# Mutating a minibinder against the carbamoyl phosphate synthase small chain

The target was the glutamine amidotransferase type-1 domain of the carbamoyl phosphate synthase small chain from Caldanaerobacter subterraneus subsp. tengcongensis.

Target sequence: KLAFIDLGTKKGILKMLNSVGFDIYVFPYNASYDDVMQINPDAIFLSNGPGDPKDAVDAIELTKHFIGMKPVLGICLGHQIIALALGCNTVKMKFGHRGANQPVKDLLTNKDYITSQNHGYAVEEESIDKDKITVTHINLNDGTVEGIMHKFLPVFSVQYHPEACPGPRDSTDIFDKFMDIVMVYKRR

Starting binder sequence: QPIYLGPILEVQDAKDKKNNDVDVYFIKRNGEEKVVAVWRDENGLIVKQELFKPEELDKKLKLQ

Predicted structure:
């Protein structure tokens, strides 16, 4: 069971999560911990959406409750919310990243992707506690953080839209990685 | 209450009678084809959701 927190999701995210095997339960942006726990989820997902991630106070508090309890993944706005829940900061970008031609490097695999992005806020790298959080992805044009993961907990996120990339399967591998991690944690 | 989607067969963009955006999910639930329709506001947040049979889709879009 996946608790999907809908912050203004694109349909492609839901289709992709379903295609890798998730049984999806969609919750509104202001869902409480107790609301979500009624389905006893195996994992939490935070979607894309518009606006300043700091205004998503309900989603930030929800994410804090689930960090350390269940696997957590987020995309775009969800990535920024997860970063805030982990104690990082976000900043408003002057122009943002907008288009289907944004180059991203996965620092763990050393692979490059051409990605689709549409965001005006970013996670501030200087606010990241490198003892607990690894930067996994960067934008090759300007070095902006494009992905993070917790070193010890199954919590990770990406800024770009992996579901919208028409390229090779490896640009969508984050959904497969999430399912694999969830299956490990479910068996515990 | 959360929206349970089940296996997704197809996704579509649609408009209702008032030209509001509607996300349409064609799903399979217990061996039957169903539709989950999700109406969203200008910020993309869910304002309404409905589960019905595929043949009812055009009717449901005209009621809104």
């Amino acid at each position: 069971k996946l608790a999907f927190i809908d912050l203004g999701t694109k349909k492609g995210i839901l289709k992709m999560l379903n295609s890798v095997g998730f049984d999806i339960y969609v919750f509104p942006y202001n869902a409480s911990y107790d609301d979500v726990m009624q389905i006893n989820p195996d994992a939490i997902f935070l979607s894309n959406g518009p606006g300043d991630p700091k205004d998503a106070v309900d989603a930030i508090e929800l994410t804090k409750h689930f960090i350390g309890m269940k696997p957590v993944l987020g995309i775009c706005l969800g990535h920024q919310i997860i970063a805030l829940a982990l104690g990082c900061n976000t900043v408003k970008m002057k122009f943002g990243h907008r288009g289907a031609n944004q180059p991203v490097k996965d620092l763990l695999t050393n692979k490059d992707y051409i990605t689709s992005q549409n965001h005006g806020y970013a996670v501030e790298e200087e606010s990241i506690d490198k003892d607990k959080i690894t930067v996994t992805h960067i934008n090759l044009n300007d070095g902006t953080v494009e992905g993070i993961m917790h070193k010890f907990l199954p919590v990770f996120s990406v800024q770009y839209h992996p579901e919208a990339c028409p390229g090779p399967r490896d640009s969508t591998d984050i959904f497969d990685k999430f399912m694999d991690i969830v299956m490990v944690y479910k068996r515990r | 209450q959360p929206i349970y989607l089940g296996p997704i067969l197809e996704v579509q963009d649609a408009k209702d009678k008032k030209n509001n955006d509607v996300d349409v999910y064609f799903i399979k639930r217990n061996g039957e084809e169903k539709v989950v329709a999700v109406w969203r506001d200008e910020n993309g947040l869910i304002v309404k959701q409905e589960l019905f049979k595929p043949e009812e889709l055009d009717k449901k879009l005209k009621l809104q």

All structures and effects on binding described here were predicted by a model, and none was measured in the laboratory.

## Leucine 45 to histidine

This mutation in a binder loop greatly improved predicted binding. Leu45 had rested against the target's Leu7 and Tyr29, whereas His45 kept only Tyr29. A polar aromatic ring may suit that tyrosine, though the contacts alone did not explain the gain. The variant became the parent, the design on which further mutations were made.

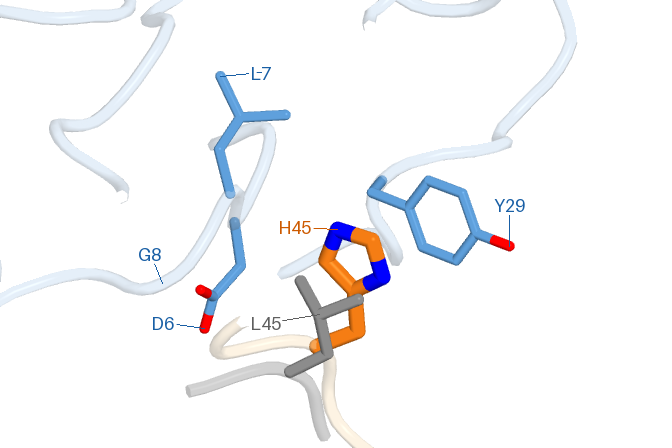
Leucine 45 to histidine beside target Asp6, Leu7, Gly8 and Tyr29, with the old side chain gray, the new one orange and target residues blue. The close-ups each come from a single predicted structure, whose polar contacts are dashed; the description keeps to bonds found in a majority of the models.

## Glycine 44 to glutamate

Predicted binding was essentially unchanged. The loop glycine had only grazed the target's Asp6, Leu7, Gly8 and Pro50. Glutamate lay against Pro50, and binder Ile8 gained contact with target Lys15, but this extra packing apparently added little. The parent was kept.

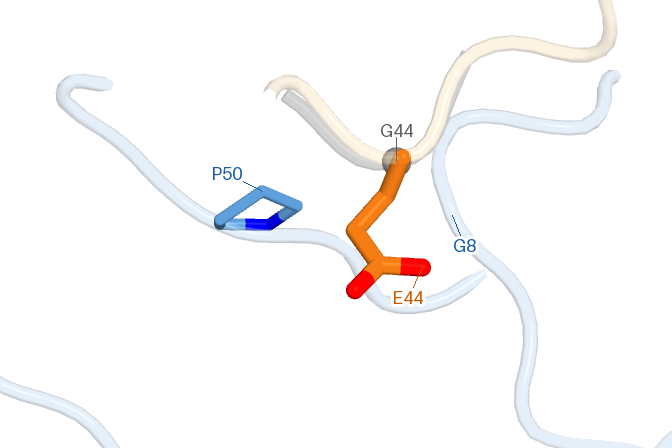
Glycine 44 to glutamate, with target Gly8 and Pro50.

## Tyrosine 4 to proline, isoleucine 8 to threonine, arginine 40 to tyrosine

Together these sharply reduced predicted binding, and no reliable complex emerged. In the parent, binder Tyr4 had hydrogen-bonded to target Asp23, Ile8 had covered target Leu14 and Asn18, and Arg40 had formed a salt bridge with target Asp6. Proline can disrupt a strand, threonine offers less nonpolar surface and tyrosine lacks the charge, so any could have contributed. The variant was dropped.

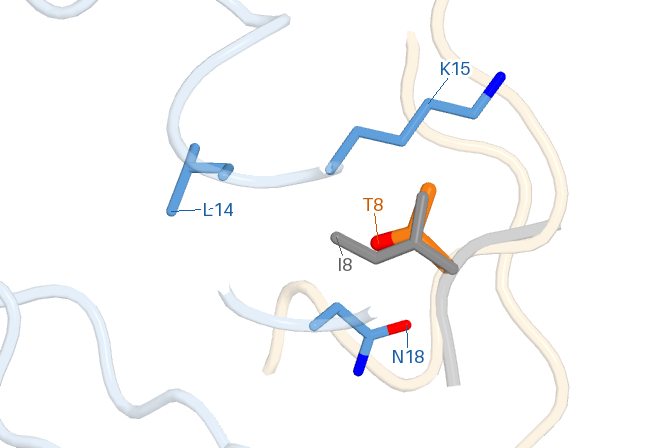
Isoleucine 8 to threonine, with the variant laid onto the parent's pose near target Leu14, Lys15 and Asn18.

## Glycine 6 to histidine, valine 24 to asparagine, isoleucine 46 to arginine

Predicted binding was greatly reduced, and the parent stayed. Binder Gly6 and Val24 had only brushed target Asn18 and Lys11, respectively, while Ile46 had leaned on target Asp6. Crowding in the loops or a weakened strand was plausible, but the binder's placement was too uncertain to tell.

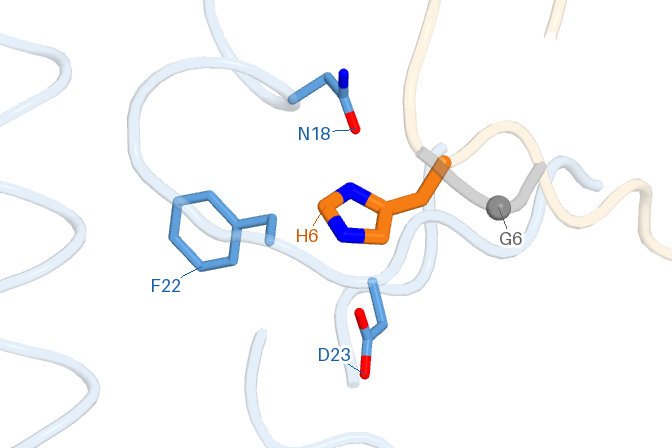
Glycine 6 to histidine, with target Asn18, Phe22 and Asp23.

## Isoleucine 3 to valine, tyrosine 4 to glutamine, aspartate 13 to proline

This variant showed much reduced predicted binding, had no dependable pose and was discarded. The binder's first strand had paired with a target strand, Ile3 bonding backbone to backbone with target Val26 and Tyr4 lying against target Asp23 and Tyr25. Glutamine removed that aromatic ring, while proline removed Asp13's charge opposite target Lys11 and may have distorted the second strand. These effects could not be separated.

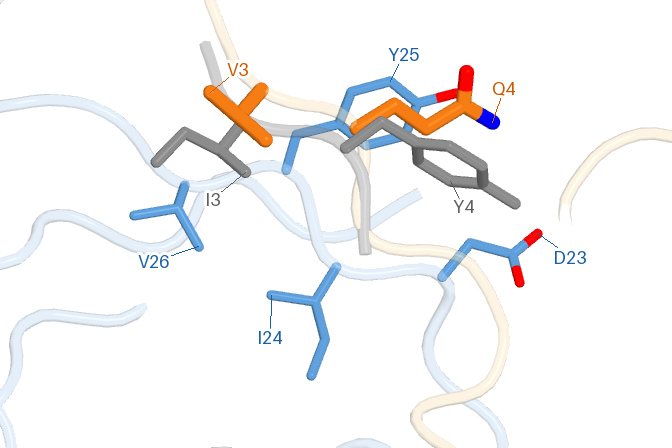
Tyrosine 4 to glutamine and isoleucine 3 to valine, with target Asp23, Ile24, Tyr25 and Val26.

## Glycine 6 to proline, proline 7 to lysine, tyrosine 25 to phenylalanine

The combination improved predicted binding and became the parent. Binder Pro6 made a backbone hydrogen bond to target Asn18, which position 7 still only skimmed. Phe25, in the third strand, kept tyrosine's packing against target Lys11 and Leu14. Binder Ile3 also gained packing with target Val26, and Ile8 with target Lys15. Proline may have steadied the loop, and phenylalanine may have suited its nonpolar neighbors, but no mutation was tested alone.

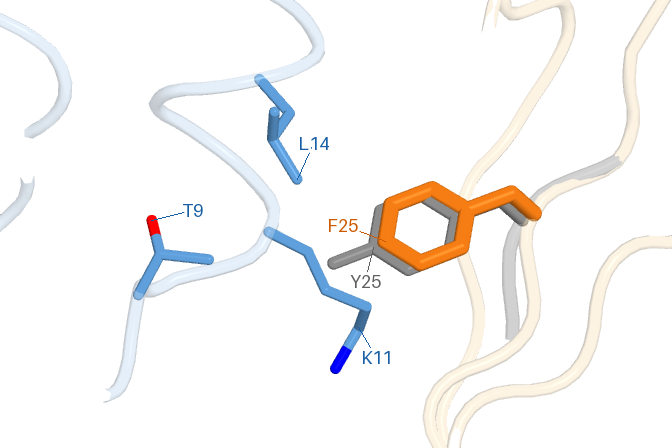
Tyrosine 25 to phenylalanine, with target Thr9, Lys11 and Leu14.

## Glycine 44 to glutamate, glutamine 49 to histidine

Predicted binding was improved, and both mutations were carried forward. Binder Glu44 again met target Pro50, while Ile3 lost its packing with target Val26. Position 49, in the fifth strand, had no lasting target contact before or after. Since Glu44 alone had made no difference in an earlier parent, the gain may have depended on His49 or the changed background. The contacts left this unresolved.

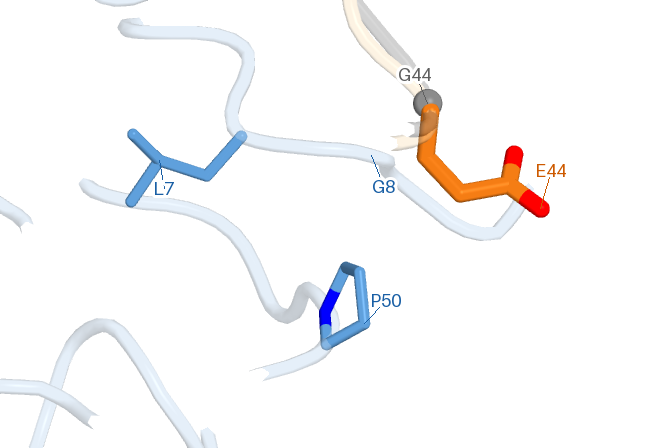
Glycine 44 to glutamate, with target Leu7, Gly8 and Pro50.

## Isoleucine 8 to asparagine

This mutation reduced predicted binding and was not kept. Asn8 preserved the loop's backbone hydrogen bond to target Asn18 but lost the packing against Leu14, Lys15 and Asn18 on the target helix. Binder Leu9 took over some of those contacts, while Tyr4 lost its hydrogen bond to target Asp23. A nonpolar side chain at position 8 therefore seemed to matter beyond the backbone bond.

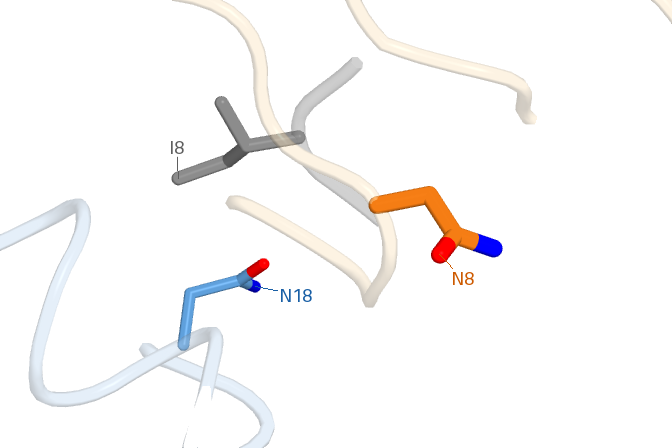
Isoleucine 8 to asparagine near target Asn18, with the parent laid onto the new pose.

## Arginine 40 to methionine

The cost was large: predicted binding was reduced far below that of the parent, which stayed. From the fourth strand, Arg40 had paired with target Asp6 and touched Gly8, whereas uncharged methionine held no steady contact. Binder Glu10 also lost its salt bridge to target Lys15, and Leu5 and Glu44 lost packing. This suggested that the charge pair anchored the wider interface.

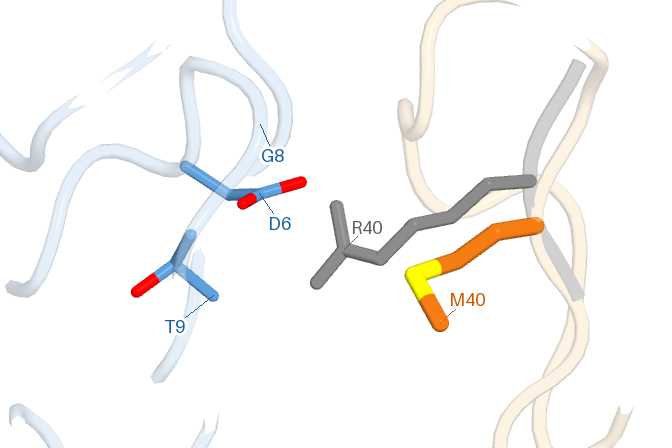
Arginine 40 to methionine, with target Asp6, Gly8 and Thr9.

## Isoleucine 3 to leucine, isoleucine 8 to serine, phenylalanine 25 to aspartate

Predicted binding was heavily reduced, with no trustworthy pose, and the variant was set aside. Binder Ile8 and Phe25 had both covered target Leu14, so small polar replacements probably left it exposed. Leucine might also have supported the strand pairing with target Val26 less well.

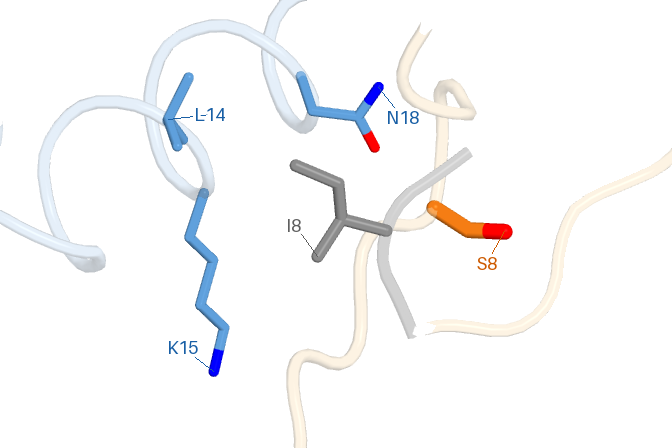
Isoleucine 8 to serine, with target Leu14, Lys15 and Asn18.

## Tyrosine 4 to phenylalanine, leucine 9 to valine, glutamate 44 to valine

These mutations left predicted binding about the same, so the parent remained. Binder Phe4 lost contact with target Asp23 but stayed against target Tyr25. Val9, like leucine, hardly reached target Lys15, and Val44 touched target Gly8 as well as Pro50. Unless opposing effects canceled, neither Tyr4's hydroxyl nor Glu44's charge was essential.

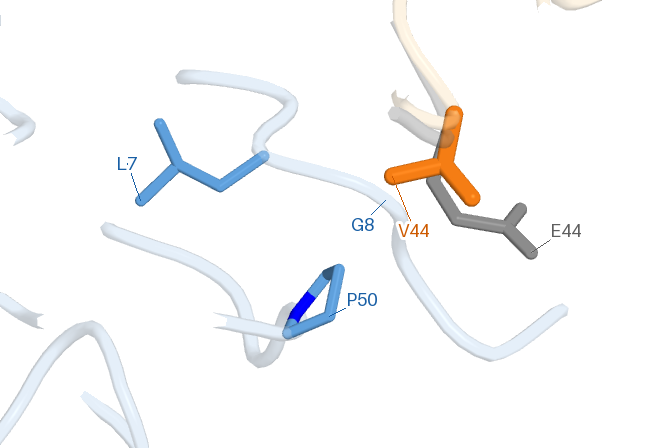
Glutamate 44 to valine, with target Leu7, Gly8 and Pro50.

## Lysine 7 to glutamine, aspartate 13 to phenylalanine, phenylalanine 25 to valine

Greatly reduced predicted binding ruled this variant out. Binder Phe13 touched target Lys11 but could not replace aspartate's salt bridge, and the shorter Val25 lost steady contact with target Lys11 and Leu14. Position 7 stayed peripheral, so the weaker hold around Lys11 was the likelier cause.

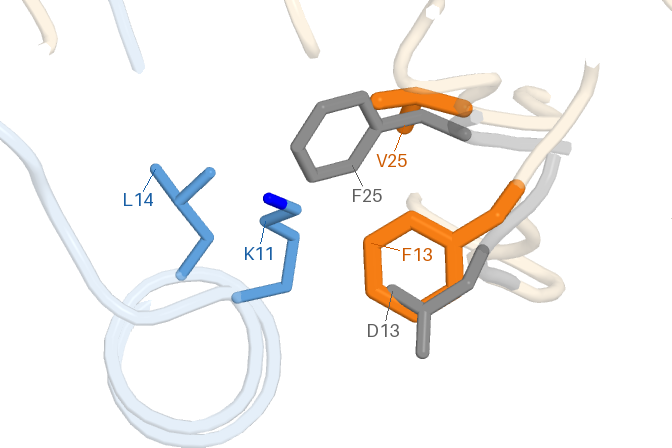
Phenylalanine 25 to valine and aspartate 13 to phenylalanine, with target Lys11 and Leu14.

## Lysine 7 to isoleucine

Predicted binding hardly changed, and the parent was retained. Both side chains only brushed target Asn18, which probably explained why this loop position accepted charged and nonpolar residues alike.

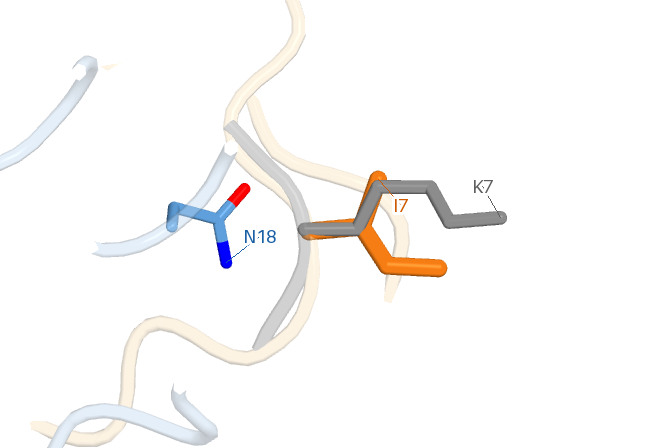
Lysine 7 to isoleucine, with target Asn18.

## Isoleucine 8 to histidine, glutamate 10 to aspartate, isoleucine 46 to phenylalanine

With these mutations, predicted binding was strongly reduced, and the parent stood. Binder Phe46 reached beyond target Asp6 to Thr9, Leu14 and Val26, and Asp10 kept the salt bridge to target Lys15. However, His8 lost isoleucine's packing on the helix, Arg40 lost its salt bridge to target Asp6, and Tyr4 lost its hydrogen bond to target Asp23. The bulky Phe46 may have displaced the arginine, though its role was not isolated.

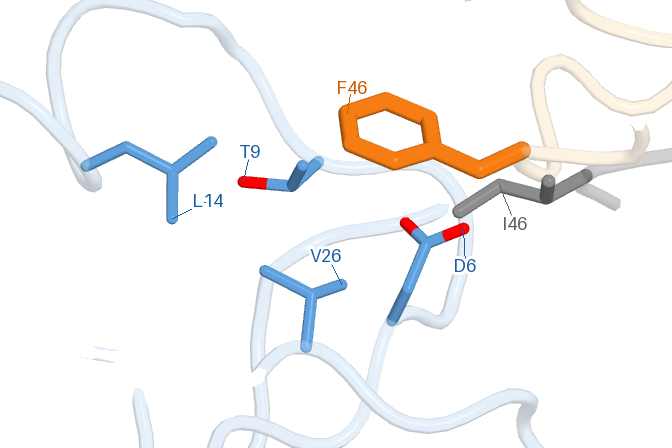
Isoleucine 46 to phenylalanine, with target Asp6, Thr9, Leu14 and Val26.

## Isoleucine 3 to glutamate

On its own, this mutation drastically reduced predicted binding and was rejected. No credible pose remained. Ile3 had paired with target Val26 through its backbone, yet the side chain evidently mattered. Glutamate is charged and favors strands less, so it may have unsettled that pairing.

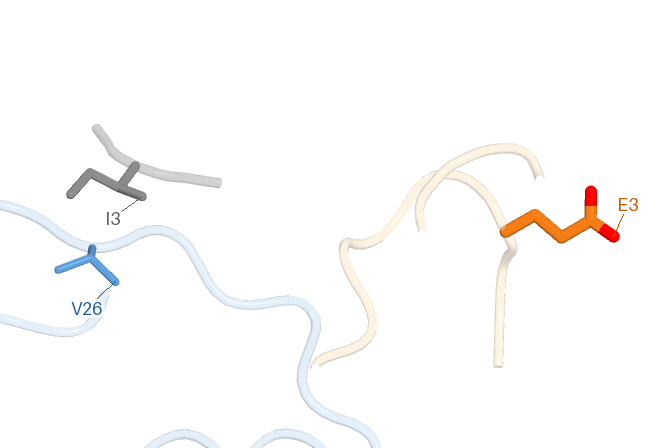
Isoleucine 3 to glutamate, with the variant laid onto the parent's pose near target Val26.

## The final design

The best design carried Pro6, Lys7, Phe25, Glu44, His45 and His49. Its predicted binding was greatly improved over the start, and its interface was modelled with confidence.

Final binder sequence: QPIYLPKILEVQDAKDKKNNDVDVFFIKRNGEEKVVAVWRDENEHIVKHELFKPEELDKKLKLQ

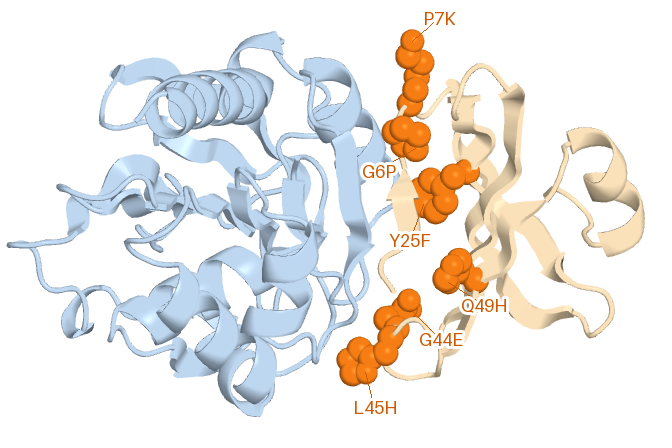
The final complex, with the target pale blue, the binder pale orange and side chains that differ from the start as orange spheres.

## What this target wants from a binder

The predictions favored a binder strand paired with target Ile24 and Val26, carrying isoleucine at 3, an aromatic ring at 4 and leucine at 5. On the target helix, they favored nonpolar Ile8 and Phe25 over Leu14, and backbone hydrogen bonds from the binder loop to Asn18. The preferred designs matched charges, with binder Arg40 facing target Asp6, binder Asp13 and Asp23 facing target Lys11, and binder Glu10 facing target Lys15. Histidine was strongly preferred to leucine at 45, beside target Tyr29, while positions 7 and 44 appeared tolerant.

The predictions argued against glutamate at 3, a polar residue at 8 and losing the charge at 40. Evidence from combined mutations also cautioned against proline in the strands, small residues at 25, losing Asp13 and adding bulk at 46.